# Nanobody substitutions against a Spirochaetales cupin

The target is a cupin from Spirochaetales.

Target sequence: MQEKVIDSEMHGFRDVFFSKGWRVAYADYNPLGNDIAAIHKIEKHLETEEVFYLLKGSVCLVTAGQGEAIGPLICHYLKEGTLYVVDKGEWHVGVFHPGSAVLIVENEAESLSNSYELCSKDRESLKKIFI

Starting nanobody (VHH), numbered sequentially along the chain: QVQLVETGGGLVQAGGSLRLSCAASGNISGIKTMGWYRQAPGKQRELVAAILTSGRTAYADSVQGRFTISRDNAKNAVYLQMNSLTPEDTAVYFCNAKKERSRELGFGIDYWGQGTQVTVSS

Computed backbone of the complex, before any changes:
Amino acid sequence: MQEKVIDSEMHGFRDVFFSKGWRVAYADYNPLGNDIAAIHKIEKHLETEEVFYLLKGSVCLVTAGQGEAIGPLICHYLKEGTLYVVDKGEWHVGVFHPGSAVLIVENEAESLSNSYELCSKDRESLKKIFI
Amino acid sequence: QVQLVETGGGLVQAGGSLRLSCAASGNISGIKTMGWYRQAPGKQRELVAAILTSGRTAYADSVQGRFTISRDNAKNAVYLQMNSLTPEDTAVYFCNAKKERSRELGFGIDYWGQGTQVTVSS
């Protein structure tokens, strides 16, 4: 049995436990990476799902369909006690409010991925749906 | 800090084949994924094929079955064999290397080559 302690003084995305084929990561609010003002792109994982579980605070998991190009941006505020699964090939990005954190489970193949640079219009649309 | 050098682009007739090569140098420690993206005029850069150090691969639907990516981990090199080419494959092809997700940014750090033109005539 292993105990894994999350360092509360480091912020952002970090591995908590990494095993063959998968990892558990902790992501908390970081103004440089996941604040609404910092969001400039959205990504999809071609070969694996990604699991999000809210630990505290408020996080919007934004999705934009499974097409070659992004579709409409939809904000899904994570609920306590609910497991959220991003599908293979689904455009997504997490947008965090200050004081928030999620647990993430994902396959090591997450880096077999594509990204899409959000234009000014997309980013303004995102700001309107992020409350 | 990571340099990517691409070779193998050019002009080819429809139905033909090309092989692209890319070698990584510099601060190559921690590269997780290497691959190829392409960009046609007026479009965003899109994934063509990618490969992990383990050999696991992913392909765009439009190239599945026609293109094959391979990797030489000792040389930090990646290759793209492109068969049965069509005019729709015409684009600038970019070599990519990706390190692990950044703690601060939450996504992988990408490195890009300068690109090589592939032109498929009908």

All structures and binding outcomes here are predictions from computer models of the complex, not measurements.

## K98H

How does K98H in CDR3 compare with the reference, the best design so far (here the starting nanobody)?

Prediction: It is strongly deleterious. Binder K98 rests against target S111, while the histidine variant has no reliable binding pose. A short ring may be a poor substitute for lysine's flexible, charged chain.

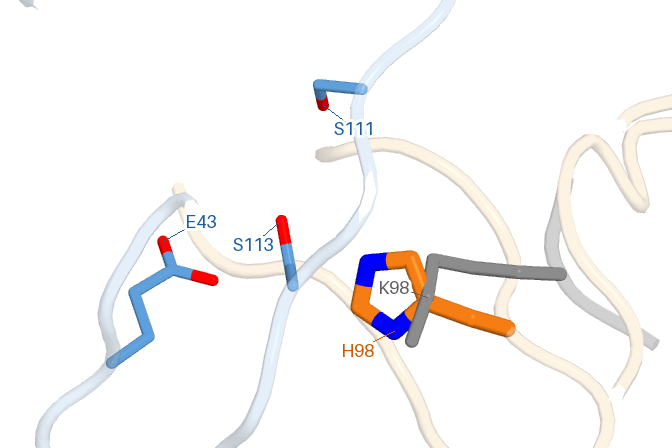
K98H near target E43, S111 and S113, with the old side chain gray, the new one orange and target residues blue. Only one of the repeated predictions is pictured each time, with dashes for its possible hydrogen bonds; some don't hold up in repeat predictions, and the text doesn't count them.

## L52P

What does L52P do in CDR2?

Prediction: It greatly destabilizes the complex. Binder L52 lies against target A109 and L112, and with proline the model cannot place the nanobody confidently. Proline probably sacrifices this hydrophobic contact and may distort the backbone.

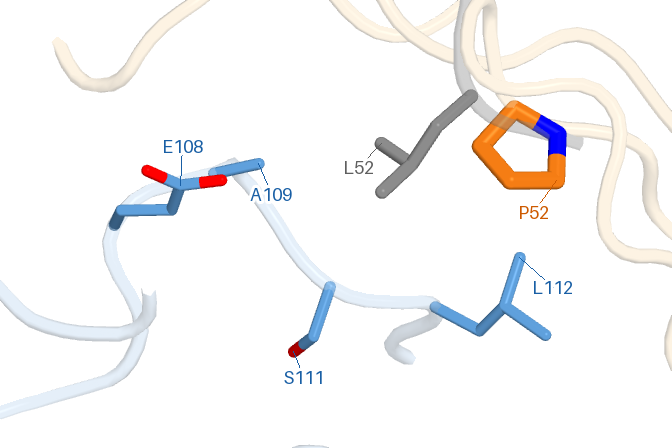
L52P beside target E108, A109, S111 and L112.

## K32N, K98S and F107L

What follows from combining K32N in CDR1 with K98S and F107L in CDR3?

Prediction: The variant ranks far worse, and no dependable pose emerges. In the reference, binder K32 forms a salt bridge with target E110 and a hydrogen bond to the target E108 backbone, while binder F107 touches target K41. Removing both lysines plausibly hurts beside this acidic patch, but no substitution is isolated.

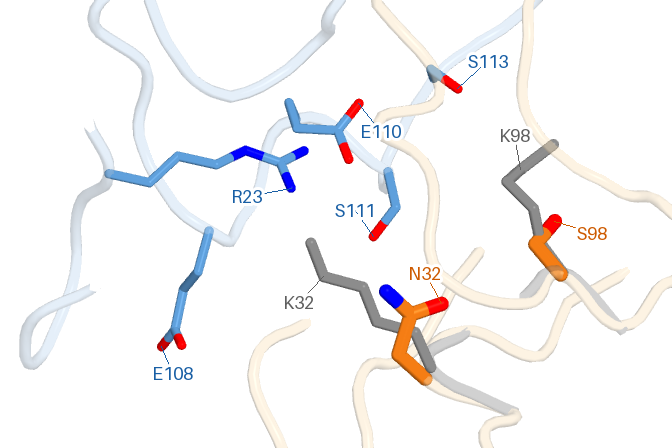
K32N and K98S overlaid on the reference pose, near target R23, E108, E110 and S111.

## R101P, R103K and F107L

How does CDR3 respond to R101P, R103K and F107L?

Prediction: The combination is deleterious. Binder R101 makes salt bridges with target E43, E50, E106 and E110, whereas proline keeps only the contact with target F13. Binder K103 still touches target M10 but lacks arginine's H11 contact and backbone hydrogen bond to F13. Binder L107 leaves target K41 and only grazes F13. The lost charge pairing is a likely cause, though all three substitutions could contribute.

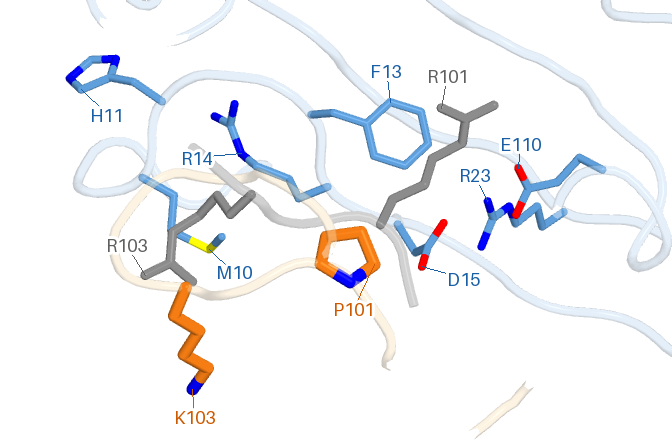
R101P and R103K near target M10, H11, F13, R23 and E110.

## E104Q

Does E104Q, which removes a CDR3 charge, change the ranking?

Prediction: It is neutral, and the reference stays. Binder E104 only brushes target N30, L32 and G33. Glutamine settles against L32 while some contacts elsewhere lapse, so the charge seems dispensable.

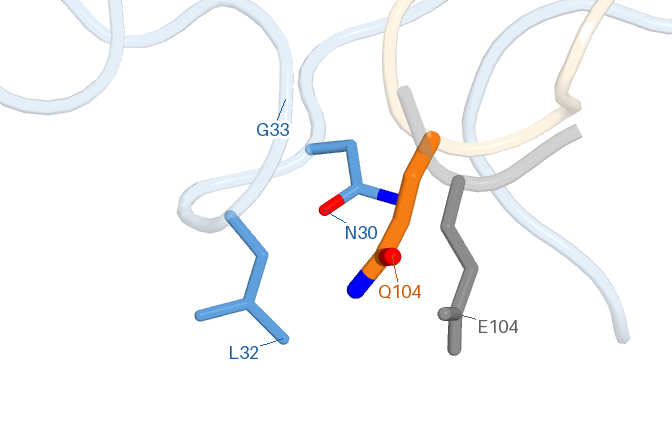
E104Q beside target N30, L32 and G33.

## K98D, E104L and L105V

What is the joint effect of K98D, E104L and L105V in CDR3?

Prediction: They strongly destabilize the complex, leaving its arrangement uncertain. Binder E104 and L105 make only glancing contacts in the reference, near target L32 and G33. Suspicion therefore falls on the charge reversal at binder position 98, although this variant cannot establish that.

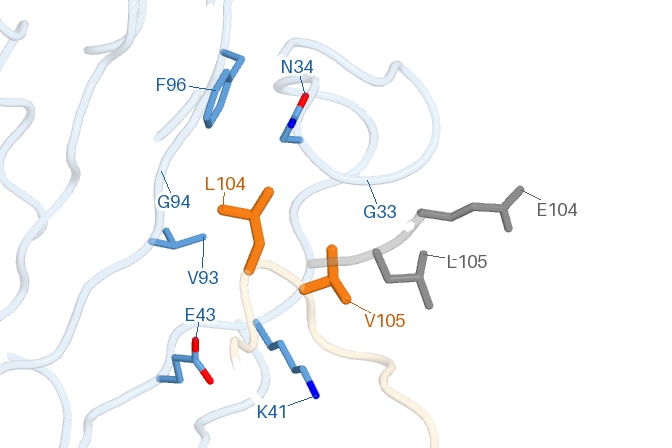
E104L and L105V overlaid on the reference pose, near target G33, N34, K41 and E43.

## K98Q

How does K98Q fare on its own?

Prediction: It ranks far worse, again without a trustworthy pose. Glutamine is flexible and polar but uncharged. Together with the histidine, serine and aspartate variants, this suggests that lysine's charge or reach matters, which its contact with target S111 does not explain alone.

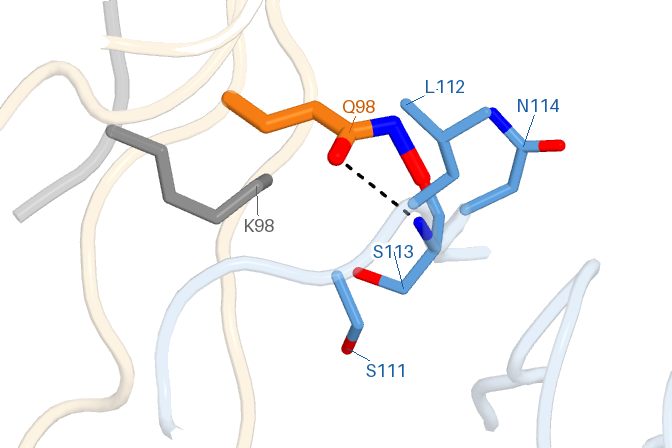
K98Q beside target S111, L112, S113 and N114.

## A50E

What happens with A50E in CDR2?

Prediction: The substitution is deleterious. Binder A50 scarcely reaches target L112, whereas glutamate presses against L112 and S113 and hydrogen-bonds to the S113 backbone. The pose shifts, however. The binder framework gains contacts, but binder K32 loses its bonds to target E108 and E110. The larger side chain seems to fit only by displacing the nanobody.

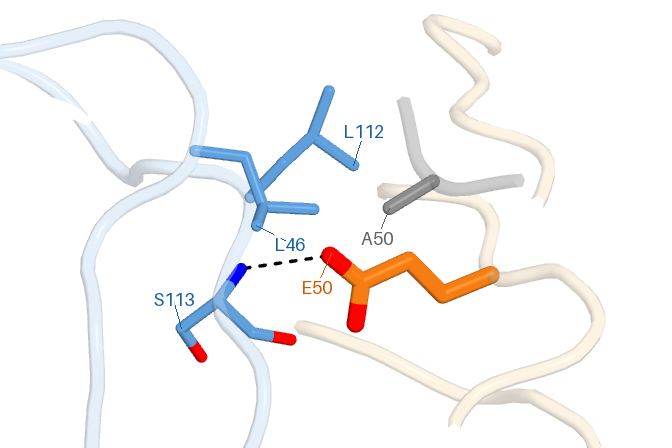
A50E beside target L46, L112 and S113.

## L52P, R101K and F107M

Where does L52P rank when joined by R101K and F107M in CDR3?

Prediction: It ranks far below the reference, with no convincing pose. L52P does the same alone, so little can be learned about whether lysine preserves binder R101's salt bridges or methionine preserves the contact with target K41.

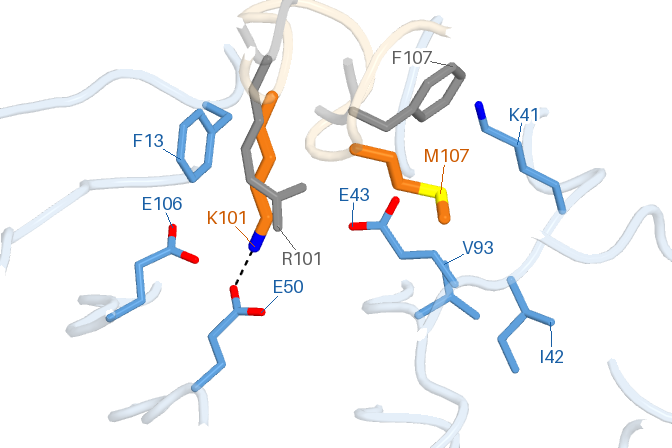
R101K and F107M near target F13, K41, E43, E50 and E106.

## R56W

What does R56W do in CDR2?

Prediction: It stabilizes the complex and becomes the reference. Binder R56 hydrogen-bonds to target N107 and the E47 backbone, and touches A109 and L112. Tryptophan gives up the N107 bond but hydrogen-bonds to E47 and lies across all these target residues. Its broad ring may cover this partly nonpolar surface well.

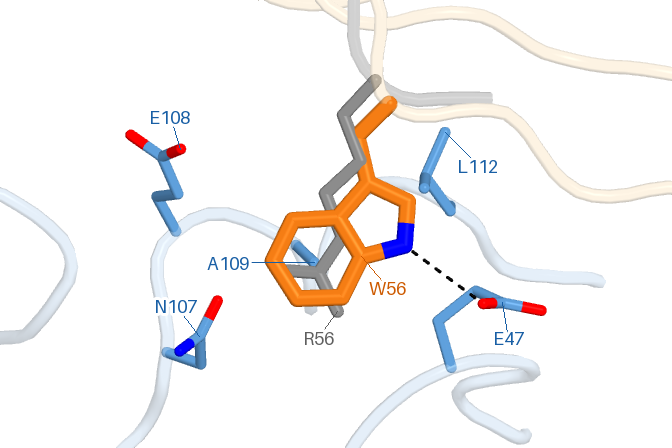
R56W beside target E47, N107, A109 and L112.

## G108N

What comes of adding G108N in CDR3?

Prediction: It is strongly beneficial and is carried forward with R56W. Binder G108 has no lasting target contact, while asparagine hydrogen-bonds to target E110. Its amide is a suitable donor for that carboxylate, and replacing glycine may also steady the loop.

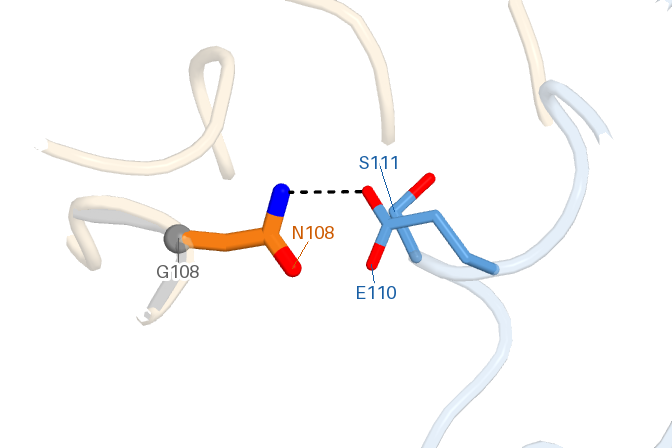
G108N beside target E110 and S111.

## R103S

How does R103S in CDR3 affect the complex?

Prediction: It is destabilizing and is not kept. Binder R103 touches target M10 and hydrogen-bonds to the H11 backbone. Serine loses these contacts, although the backbone-to-backbone bond with target F13 survives. Since lysine also missed H11, arginine's reach and hydrogen-bonding tip probably both help.

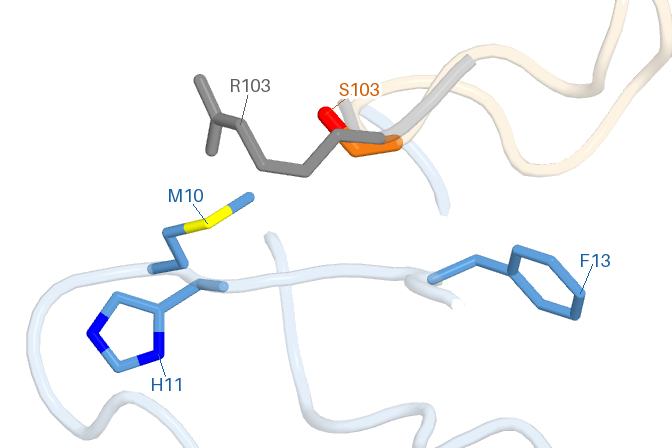
R103S beside target M10, H11 and F13.

## T33S, W56R and L105T

How do T33S in CDR1, W56R in CDR2 and L105T in CDR3 fare together?

Prediction: The variant ranks better and becomes the reference, retaining G108N. Binder S33 keeps threonine's hydrogen bond to target S111 with less packing. Binder R56 recovers its bonds to target N107 and the E47 backbone but covers less surface than tryptophan. Binder T105 sits against target G33, which leucine only skimmed. Contacts are also gained and lost elsewhere, so they offer no clear explanation, and no single substitution earns the credit.

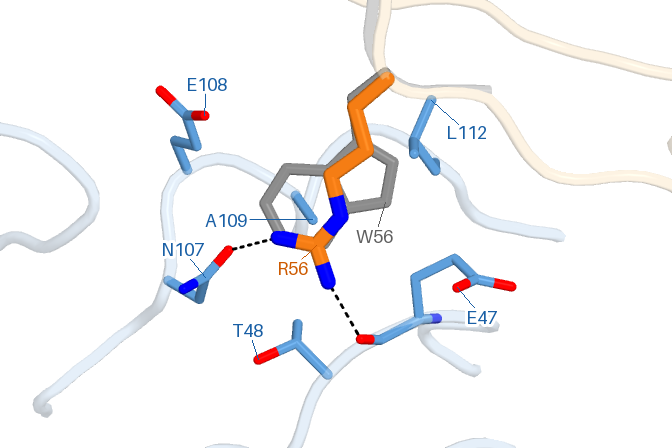
W56R beside target E47, T48, N107, A109 and L112.

## G106E

What is the effect of G106E in CDR3?

Prediction: It ranks worse and is dropped. Binder G106 lightly touches target F13, while glutamate contacts target G33 and hydrogen-bonds to N34. Despite further gains in CDR3, binder K32 and S33 lose their hold on target S111. Glycine may permit a loop shape that keeps CDR1 seated.

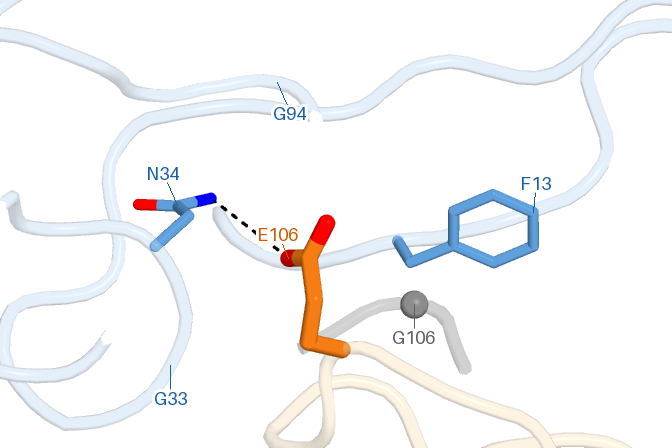
G106E near target F13, G33, N34 and G94.

## E104I

Does E104I in CDR3 make a difference?

Prediction: It is neutral, so the reference stands. Binder E104 now contacts target N30 and L32. Isoleucine keeps only L32, and binder T105 loses touch with target G33. As with glutamine, this position appears tolerant.

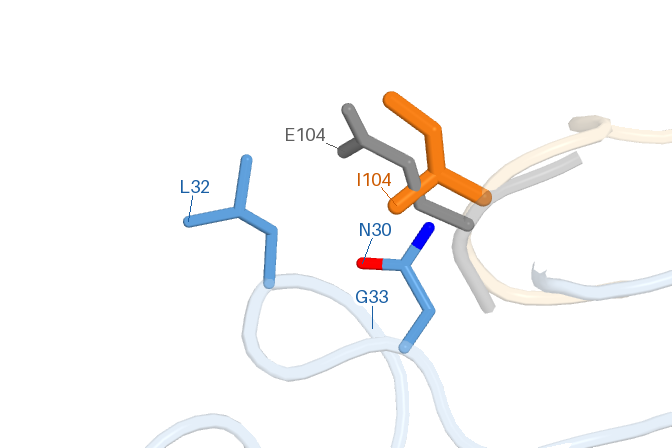
E104I beside target N30, L32 and G33.

## The final design

The best design carries T33S, L105T and G108N, with position 56 back to arginine. It is predicted to rank far better than the starting nanobody, with a confidently modelled interface.

Final sequence: QVQLVETGGGLVQAGGSLRLSCAASGNISGIKSMGWYRQAPGKQRELVAAILTSGRTAYADSVQGRFTISRDNAKNAVYLQMNSLTPEDTAVYFCNAKKERSRETGFNIDYWGQGTQVTVSS

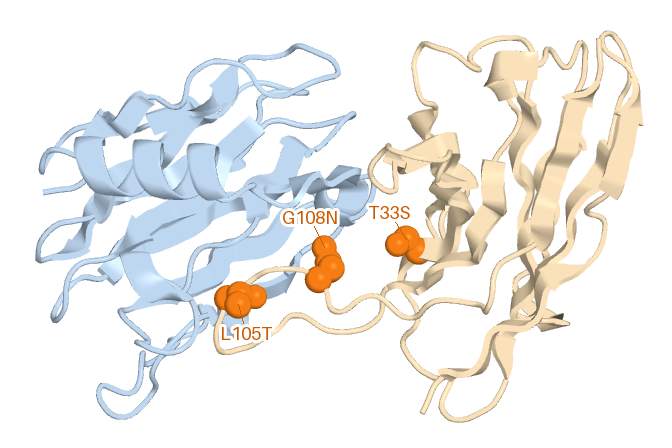
The final complex, with the target pale blue, the binder pale orange and side chains that differ from the start as orange spheres.

## What this target wants from a binder

The predictions favor positive charges and hydrogen-bond donors around the target's acidic E106–E110 stretch. Binder K32 and R101 supply salt bridges, though neither is tested alone, and binder N108 adds a valuable bond to target E110. Beside target S111, they favor lysine at binder position 98 and accept a small hydroxyl side chain at 33.

Target A109 and L112 suit hydrophobic contact from binder L52, with arginine or tryptophan nearby at 56. Binder R103 holds the target's H11–F13 segment. Binder F107 against target K41, and framework Y37, Q44 and L47 along target S113–E117, complete the modelled interface. Binder position 104 accepts glutamate, glutamine or isoleucine.

The predictions argue against replacing binder K98, introducing proline at 52, shortening R103, or putting glutamate at the small positions 50 and 106, where new local bonds come at the expense of CDR1 contacts.